# An antibody Fv against an IDEAL domain-containing protein

The binder covers a mostly helical surface of an IDEAL domain-containing protein from Savagea, where hydrophobic side chains lie among acidic residues and a few basic ones.

Target sequence: MENKYFYKQLPTTAQRQFQEETNQLLSDIYTDLFLQSVHQEQTIARIERLIDQALDDRDVEAFQQYSELLGTLEKE

Starting Fv, heavy and light chains: VH: EVQLVESGGGLVQPGGSLRLSCAASGFTDSVSTMHWVRQAPGKGLEWVASIVTYIDITYYADSVKGRFTISADTSKNTAYLQMNSLRAEDTAVYYCARSERKGSSFYYMDYWGQGTLVTVSS VL: DIQMTQSPSSLSASVGDRVTITCRASQSIYNRLAWYQQKPGKAPKLLIYSASTLQSGVPSRFSGSRSGTDFTLTISSLQPEDFATYYCQQSKGYRWTFGQGTKVEIK

The two are predicted to dock like this:
Amino acid sequence: MENKYFYKQLPTTAQRQFQEETNQLLSDIYTDLFLQSVHQEQTIARIERLIDQALDDRDVEAFQQYSELLGTLEKE
Amino acid sequence: EVQLVESGGGLVQPGGSLRLSCAASGFTDSVSTMHWVRQAPGKGLEWVASIVTYIDITYYADSVKGRFTISADTSKNTAYLQMNSLRAEDTAVYYCARSERKGSSFYYMDYWGQGTLVTVSS
Amino acid sequence: DIQMTQSPSSLSASVGDRVTITCRASQSIYNRLAWYQQKPGKAPKLLIYSASTLQSGVPSRFSGSRSGTDFTLTISSLQPEDFATYYCQQSKGYRWTFGQGTKVEIK
């Protein structure tokens, strides 16, 4: 029996286990990508709110500081 | 009603100067970004300069930096573009535009004037 | 500088057609992209901002989407008033760059 066909020749129960493990890995990957996306959006939203506050206060230095930070995050 | 009206365009010789005005009316008094965007005959849109009003932070396209100066007089709700050392390639319709402050749309041009023509020709 | 490559340069379509226009950014601009419509002799009009958010008063047949650095404007069913030139524009880093435009003509 050749090793490169191991999963193909397994009993039906073992094939089910490999499929379940694969599905769990895919689910974990999608969850991690979603959380990264949500975190980036929340961080950007917080910095935009700081920019809005700097504009309300007419604070040139704060505006420039937060705007530069936002540009760094958006490069990623 | 909100409105942006450009003025000051005309015919000028190369090396000359011209000052454009953009009068804004009907907007609430708040920090905004005013823009100048030009369009050469038969060509696409090209950003020229922007100013964040009240704090007077300015930004320029590389093609006009050192020659053009954007400014704003918030007491008159008017933005200006001083254009010096004009060249034939500066010939275009110059639009005034405004970014109203509403979250991330602060940097998008949601109001536009009708444009003023600048012709640089011998 | 961030380059915006817009395609196609022009297209011909009939009323009722689904129209798709694409812009590609030379680097990541996050969702800092807007779409404008311009008719001859008129100023541009904002259609979509933040890649996919519809500007107030713009018909729902217009939509925008993002996939990485590729951005798409879609008109689901072209109307007679939609024959115009469309521009994308990025605003990352307080430098505004327009694509070269796409002219949508009646077939």
């Amino acid at each position: 029996m050749e090793n490169k066909y191991f999963y193909k020749q397994l009993p039906t129960t073992a094939q089910r286990q490999f499929q379940e493990e694969t599905n769990q890995l895919l689910s974990d990957i999608y969850t991690d990508l979603f959380l990264q996306s949500v975190h980036q959006e929340q961080t950007i939203a917080r910095i935009e709110r700081l920019i809005d506050q700097a504009l309300d206060d007419r604070d040139v230095e704060a505006f420039q500081q937060y705007s530069e930070l936002l540009g760094t995050l958006e490069k990623e | 009603e909100v409105q942006l009206v450009e003025s000051g365009g005309g015919l000028v010789q190369p090396g000359g100067s011209l000052r454009l005005s953009c009068a804004a009316s009907g907007f609430t008094d708040s920090v905004s970004t005013m823009h100048w965007v030009r369009q050469a005959p038969g060509k696409g849109l090209e950003w020229v300069a922007s100013i964040v009003t009240y704090i007077d932070i300015t930004y320029y396209a590389d093609s006009v930096k050192g020659r053009f100066t954007i400014s704003a007089d918030t007491s008159k709700n008017t933005a200006y573009l001083q254009m010096n050392s004009l060249r034939a390639e500066d010939t275009a319709v110059y639009y005034c535009a405004r970014s109203e402050r509403k979250g991330s749309s602060f940097y998008y041009m949601d109001y536009w004037g009708q444009g003023t023509l600048v012709t640089v020709s011998s | 500088d961030i380059q915006m490559t817009q395609s196609p340069s022009s297209l011909s379509a009939s009323v009722g057609d689904r129209v798709t226009i694409t812009c590609r950014a030379s680097q990541s601009i996050y969702n800092r992209l807007a779409w404008y419509q311009q008719k001859p002799g008129k100023a541009p009009k904002l259609l979509i901002y933040s890649a996919s958010t519809l500007q107030s008063g713009v018909p729902s047949r217009f939509s925008g989407s993002r996939s990485g650095t590729d951005f798409t404007l879609t008109i689901s069913s072209l109307q007679p008033e939609d024959f115009a030139t469309y521009y994308c524009q990025q605003s990352k880093g307080y430098r505004w760059t327009f694509g070269q435009g796409t002219k949508v003509e009646i077939k």

All structures and effects on binding here are a prediction model's estimates, not measured results. Numbering is sequential along each chain. Binder residues are marked heavy or light, and each mutant is compared with the parent sequence, the best design up to that point.

## Heavy Tyr54Val and Gly103Ala

Is the predicted effect of heavy Tyr54Val with Gly103Ala on affinity enhancing, neutral or detrimental?

Prediction: Enhancing. In CDR-H3, heavy Gly103 has no stable contact, whereas alanine rests against target Glu48 and Ile51 and forms a backbone hydrogen bond to Asp52. Its methyl group may both fill space and steady the loop. In CDR-H2, heavy Val54 meets target Arg58 as the tyrosine does. The new contacts point to the alanine, but neither replacement is tested alone. Both enter the parent sequence.

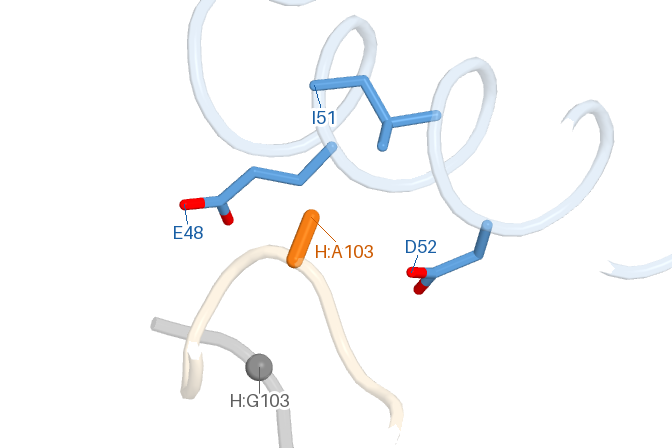
Heavy Gly103Ala (old side chain gray, new orange) by target Glu48, Ile51 and Asp52 (blue), with the old binder laid onto the new pose. Each close-up shows one of several predicted models, with close polar atoms joined by dashes; some don't hold up in repeat predictions, and the text doesn't count them.

## Heavy Val54Ile

Would the heavy Val54Ile mutant be expected to bind better or worse than the parent sequence?

Prediction: Neither; about the same. Isoleucine keeps the contact with target Arg58 and also reaches Leu55, but the extra carbon apparently adds little. Valine stays.

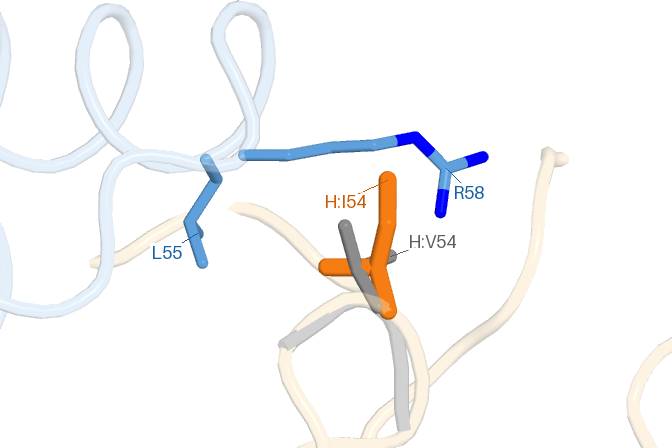
Heavy Val54Ile beside target Leu55 and Arg58.

## Light Ser28Arg, Tyr30Phe and Tyr94Leu

Is it true that light Ser28Arg, Tyr30Phe and Tyr94Leu would leave predicted binding unaffected?

Prediction: No, binding would drop. In CDR-L1, light Arg28 lies against target Glu76 without serine's hydrogen bond to that backbone, while light Phe30 keeps target Gln40, Ile44 and Glu74 and adds Leu73. In CDR-L3, light Leu94 meets target Phe63 but gives up tyrosine's packing and hydrogen bond with Ser67. The lost hydrogen bonds may explain the decline, though no single replacement can be blamed. None is kept.

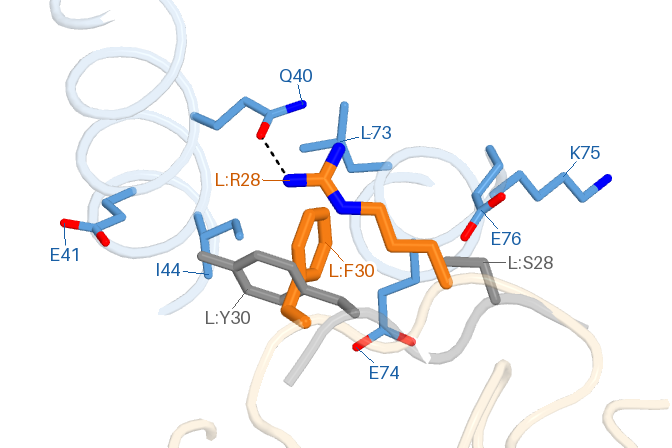
Light Tyr30Phe and Ser28Arg near target Gln40, Ile44, Leu73, Glu74 and Glu76.

## Heavy Ile55Tyr and Tyr59Asn

Are heavy Ile55Tyr and Tyr59Asn expected to improve, impair or maintain binding?

Prediction: They likely impair it severely. In the parent's CDR-H2, heavy Ile55 nestles among target Leu55, Arg58, Val60 and Phe63, while heavy Tyr59 only grazes Phe63. The mutant cannot be placed reliably, so its contacts are unknown. Tyrosine may fit this largely hydrophobic patch less well than compact isoleucine. Both replacements are discarded.

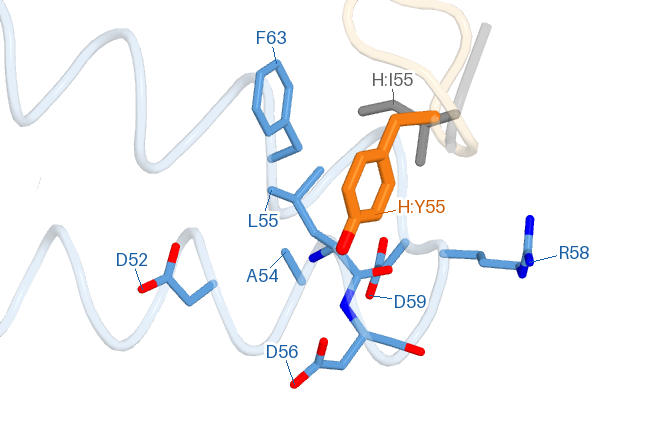
Heavy Ile55Tyr laid onto the parent's pose, near target Leu55, Arg58 and Phe63.

## Heavy Ile55Thr and Tyr59Phe

Could heavy Ile55Thr with Tyr59Phe cost the binder some of its modelled grip?

Prediction: Yes, the grip loosens greatly, and no dependable pose emerges. Threonine branches like isoleucine but is shorter and would bring a hydroxyl toward target Leu55, Val60 and Phe63. That seems a likelier cause than removing the hydroxyl of peripheral heavy Tyr59, although the two are not separated. The parent sequence stands.

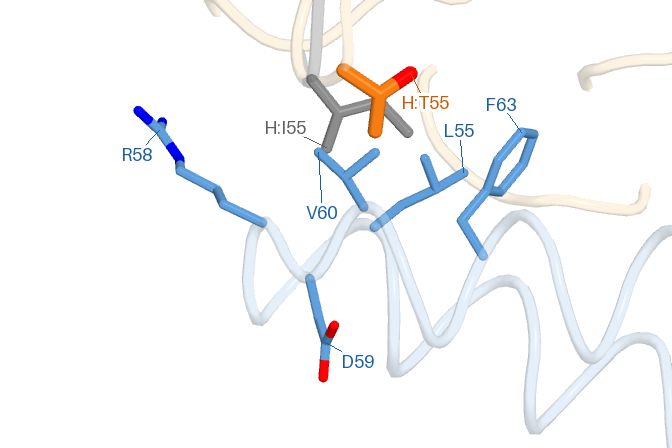
Heavy Ile55Thr with target Leu55, Arg58, Val60 and Phe63.

## Light Ile29Trp

How would you classify the computed effect of light Ile29Trp on affinity: enhancing, neutral or detrimental?

Prediction: Neutral. Isoleucine at this CDR-L1 position just brushes target Glu74, and even tryptophan only skims Leu73, Glu74 and Lys75. The large ring presumably buries too little of the target to matter, and it is not kept.

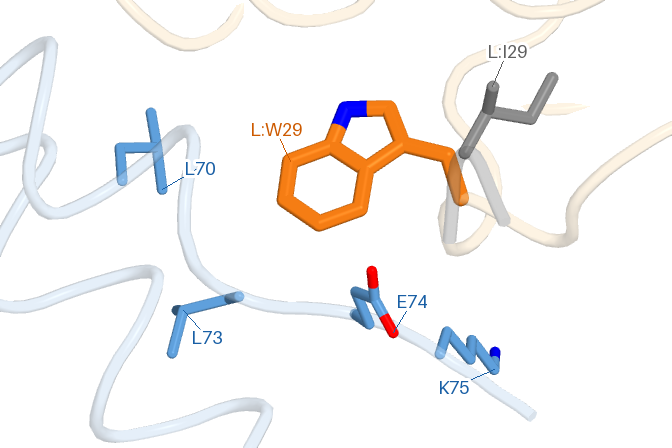
Light Ile29Trp near target Leu70, Leu73, Glu74 and Lys75.

## Heavy Val52Tyr and Ile55Lys

Is the mutant with heavy Val52Tyr and Ile55Lys predicted to bind better or worse than the parent sequence?

Prediction: Far worse, with no trustworthy placement on the target. Lysine would put a charge into the hydrophobic patch that heavy Ile55 occupies, beside the like charge of target Arg58. Heavy Val52, also in CDR-H2, lies just within reach of target Leu55 and Phe63, where tyrosine could cause crowding. Either or both may be responsible, and neither is retained.

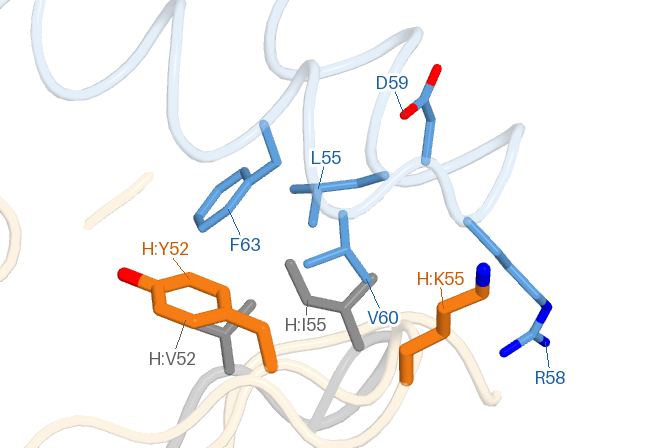
Heavy Ile55Lys and Val52Tyr with target Leu55, Arg58, Val60 and Phe63.

## Light Arg32Lys

Would light Arg32Lys leave modelled binding unaffected?

Prediction: Yes, essentially unaffected. Like arginine, lysine at this CDR-L1 position forms salt bridges with target Glu48 and Glu74, suggesting that positive charge matters more than the group carrying it. The parent sequence keeps arginine.

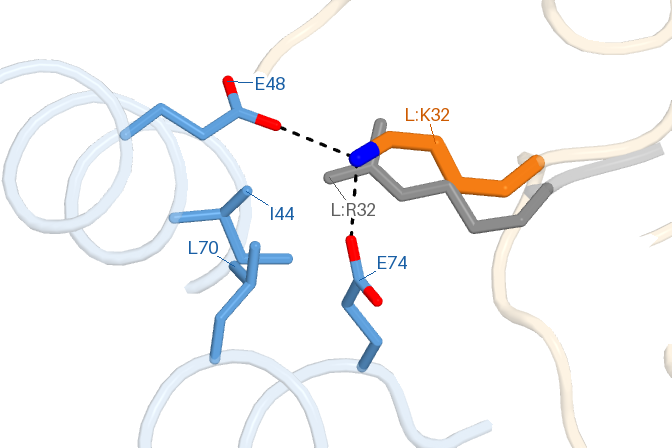
Light Arg32Lys among target Ile44, Glu48, Leu70 and Glu74.

## Heavy Phe106Ile, light Tyr30Arg and light Arg32His

What is your estimate: do heavy Phe106Ile, light Tyr30Arg and light Arg32His improve, impair or maintain binding?

Prediction: They likely impair it greatly. The mutant's pose is uncertain, so only the parent offers clues. Heavy Phe106 in CDR-H3 presses against target Leu55 and Phe63, and light Tyr30 against target Gln40, Ile44 and Glu74. Both rings are removed, and mostly uncharged histidine is unlikely to preserve the salt bridges of light Arg32. Any of these losses could contribute, and all three replacements are dropped.

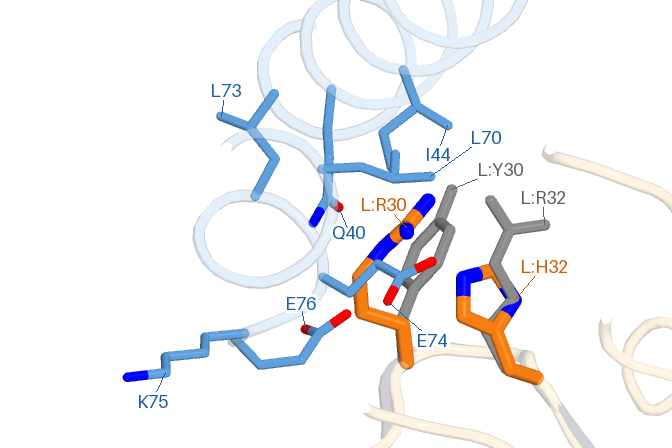
Light Tyr30Arg and Arg32His laid onto the parent's pose, near target Gln40, Ile44 and Glu74.

## Heavy Val54Asp and light Tyr94Met

Could heavy Val54Asp with light Tyr94Met weaken the predicted grip?

Prediction: Yes, the grip loosens. Aspartate might seem a natural partner for target Arg58, yet it forms no salt bridge and trades valine's packing for a glancing touch. Methionine loses tyrosine's hydrogen bond to target Ser67 and scarcely reaches that residue or Phe63. Looser contact at both sites plausibly explains the result. Neither replacement is kept.

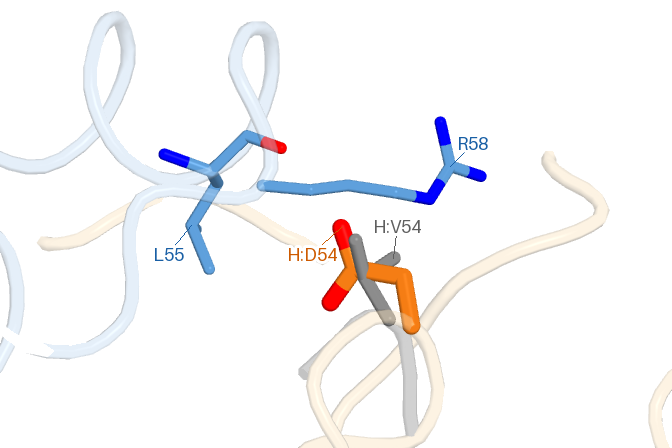
Heavy Val54Asp beside target Leu55 and Arg58.

## Light Lys92Ile

Is light Lys92Ile enhancing, neutral or detrimental for computed affinity?

Prediction: Enhancing. Lysine at this CDR-L3 position makes only faint contact with target Gly71 and Lys75, whereas isoleucine settles against Glu74 and Lys75. Charged residues have hydrocarbon stems that a nonpolar side chain can cover, and removing a positive charge near target Lys75 may also help. Light Ile92 joins the parent sequence.

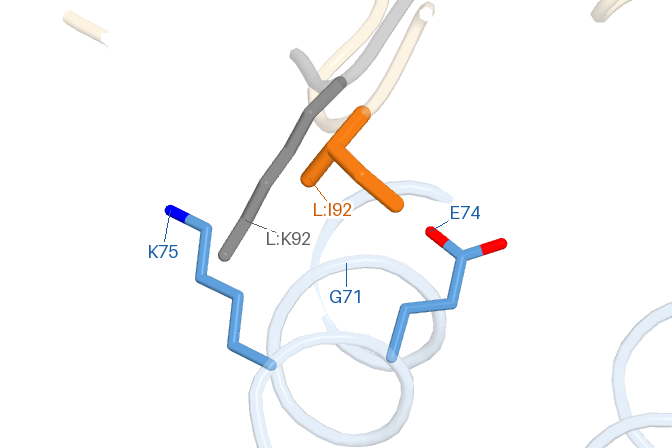
Light Lys92Ile with target Gly71, Glu74 and Lys75.

## Heavy Val31Gly, heavy Ser104Arg and light Gly93Asp

Would you expect a mutant with heavy Val31Gly, heavy Ser104Arg and light Gly93Asp to bind better or worse?

Prediction: Better than the parent sequence. In CDR-L3, light Asp93 forms a salt bridge with target Lys75, where glycine has no lasting contact. Heavy position 31 in CDR-H1 has no steady partner before or after, and heavy position 104 in CDR-H3 only brushes target Glu48 either way. A backbone hydrogen bond from heavy Val54 to target Arg58 is lost. The salt bridge is the most visible explanation for the gain, but it is not isolated. All three replacements carry forward.

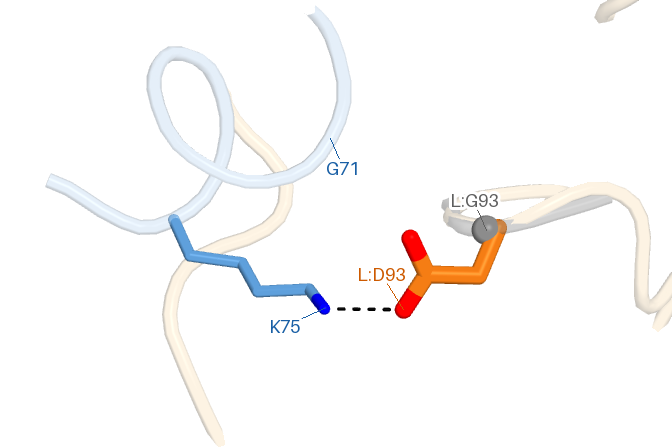
Light Gly93Asp near target Gly71 and Lys75.

## Heavy Ile57Glu and light Tyr30Lys

Is it true that heavy Ile57Glu and light Tyr30Lys would make no difference to predicted binding?

Prediction: No, binding would drop sharply, and the complex cannot be modelled with confidence. In the parent, heavy Ile57 in CDR-H2 leans on target Val60, a poor partner for a carboxylate. Light Tyr30 spans target Gln40, Glu41, Ile44 and Glu74, and lysine probably cannot replace that broad ring despite the nearby acids. Their shares of the loss are unknown, and both are set aside.

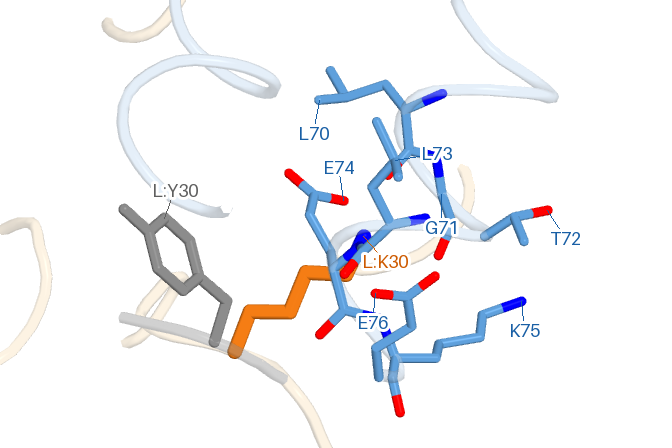
Light Tyr30Lys laid onto the parent's pose, beside target Leu70 through Glu76.

## Heavy Tyr107Phe

Is heavy Tyr107Phe expected to improve, impair or maintain binding?

Prediction: It likely maintains binding. This CDR-H3 tyrosine hydrogen-bonds to target Glu74, while phenylalanine merely skirts Leu70 and Glu74. The bond appears dispensable, perhaps because that glutamate has other partners in the light chain. Tyrosine remains in the parent sequence.

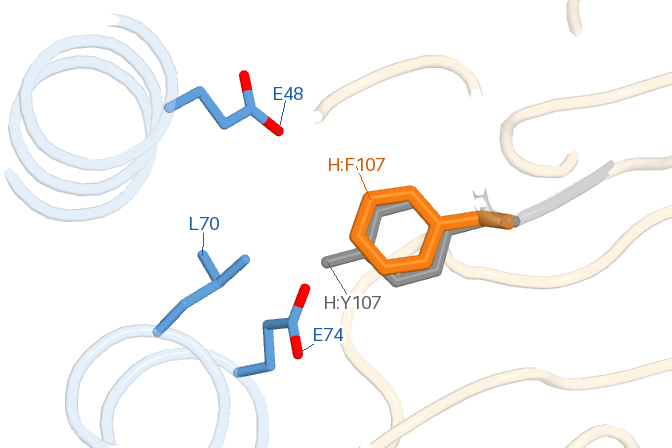
Heavy Tyr107Phe with target Glu48, Leu70 and Glu74.

## Heavy Ile57Thr and light Ile29Leu

Could heavy Ile57Thr with light Ile29Leu cost the binder any of its computed grip?

Prediction: No, the grip stays about as before. Threonine exchanges isoleucine's packing against target Val60 for marginal contact with Val60 and Phe63, and light position 29 hardly reaches target Glu74 with either side chain. Both sites seem to tolerate modest changes. The parent sequence is unchanged.

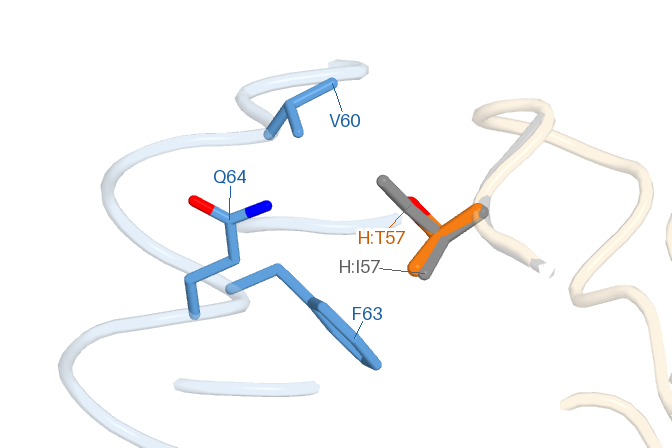
Heavy Ile57Thr near target Val60, Phe63 and Gln64.

## Light Ile92Leu

Is the light Ile92Leu mutant predicted to bind better or worse than the parent sequence?

Prediction: Far worse. Leucine still lies against target Glu74 and Lys75, so the local contacts do not explain the drop. Elsewhere, CDR-H2 gains contacts with target Arg58, Phe63 and Gln64, but heavy Val54 loses target Leu55, and heavy Ala103 loses target Ile51 and its hydrogen bond to Asp52. Moving the side chain's branch point may shift how the whole Fv sits. Isoleucine stays.

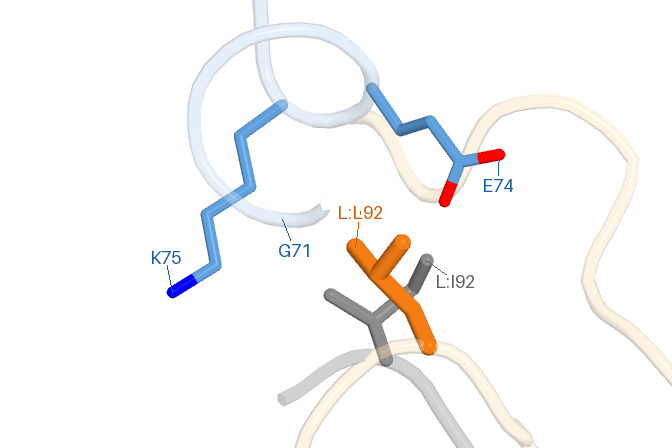
Light Ile92Leu with target Gly71, Glu74 and Lys75.

## The resulting design

The best design carries heavy Val31Gly, Tyr54Val, Gly103Ala and Ser104Arg, with light Lys92Ile and Gly93Asp. It is predicted to bind far better than the starting Fv, with moderate confidence in the modelled interface.

Final sequence: VH: EVQLVESGGGLVQPGGSLRLSCAASGFTDSGSTMHWVRQAPGKGLEWVASIVTVIDITYYADSVKGRFTISADTSKNTAYLQMNSLRAEDTAVYYCARSERKARSFYYMDYWGQGTLVTVSS VL: DIQMTQSPSSLSASVGDRVTITCRASQSIYNRLAWYQQKPGKAPKLLIYSASTLQSGVPSRFSGSRSGTDFTLTISSLQPEDFATYYCQQSIDYRWTFGQGTKVEIK

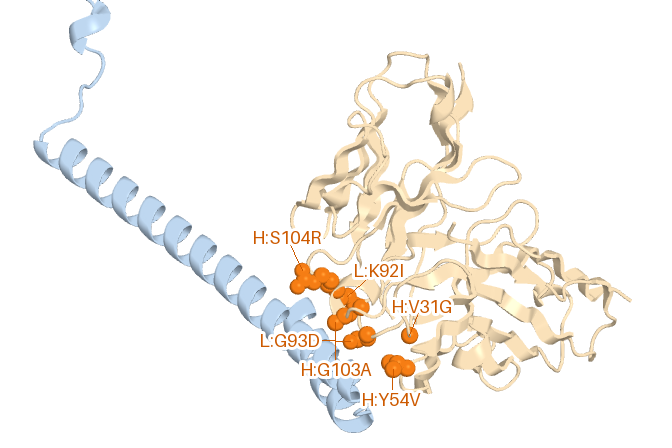
The whole final complex, with the target pale blue, the binder pale orange and side chains that differ from the start as orange spheres.

## What this target wants from a binder

Around target Leu55, Val60 and Phe63, the predictions favor hydrophobic cover from heavy Ile55 and Phe106, with valine or isoleucine at heavy position 54. They also favor designs with a small alanine at heavy position 103, close to target Ile51 and Asp52.

Elsewhere, the favored designs match charges: heavy Arg101 with target Asp56, arginine or lysine at light position 32 with target Glu48 and Glu74, and light Asp93 with target Lys75. Light Tyr30 covers target Ile44 and its neighbors, light Tyr94 hydrogen-bonds to target Ser67, and light Ile92, the only gain traced to a single replacement, packs against target Glu74 and Lys75.

The predictions argue against leucine or lysine at light position 92. From combined replacements, and so less certainly, they also disfavor polar, charged or bulky residues at heavy position 55, acids at heavy positions 54 and 57, and giving up heavy Phe106, the tyrosines at light positions 30 and 94, or the positive charge at light position 32.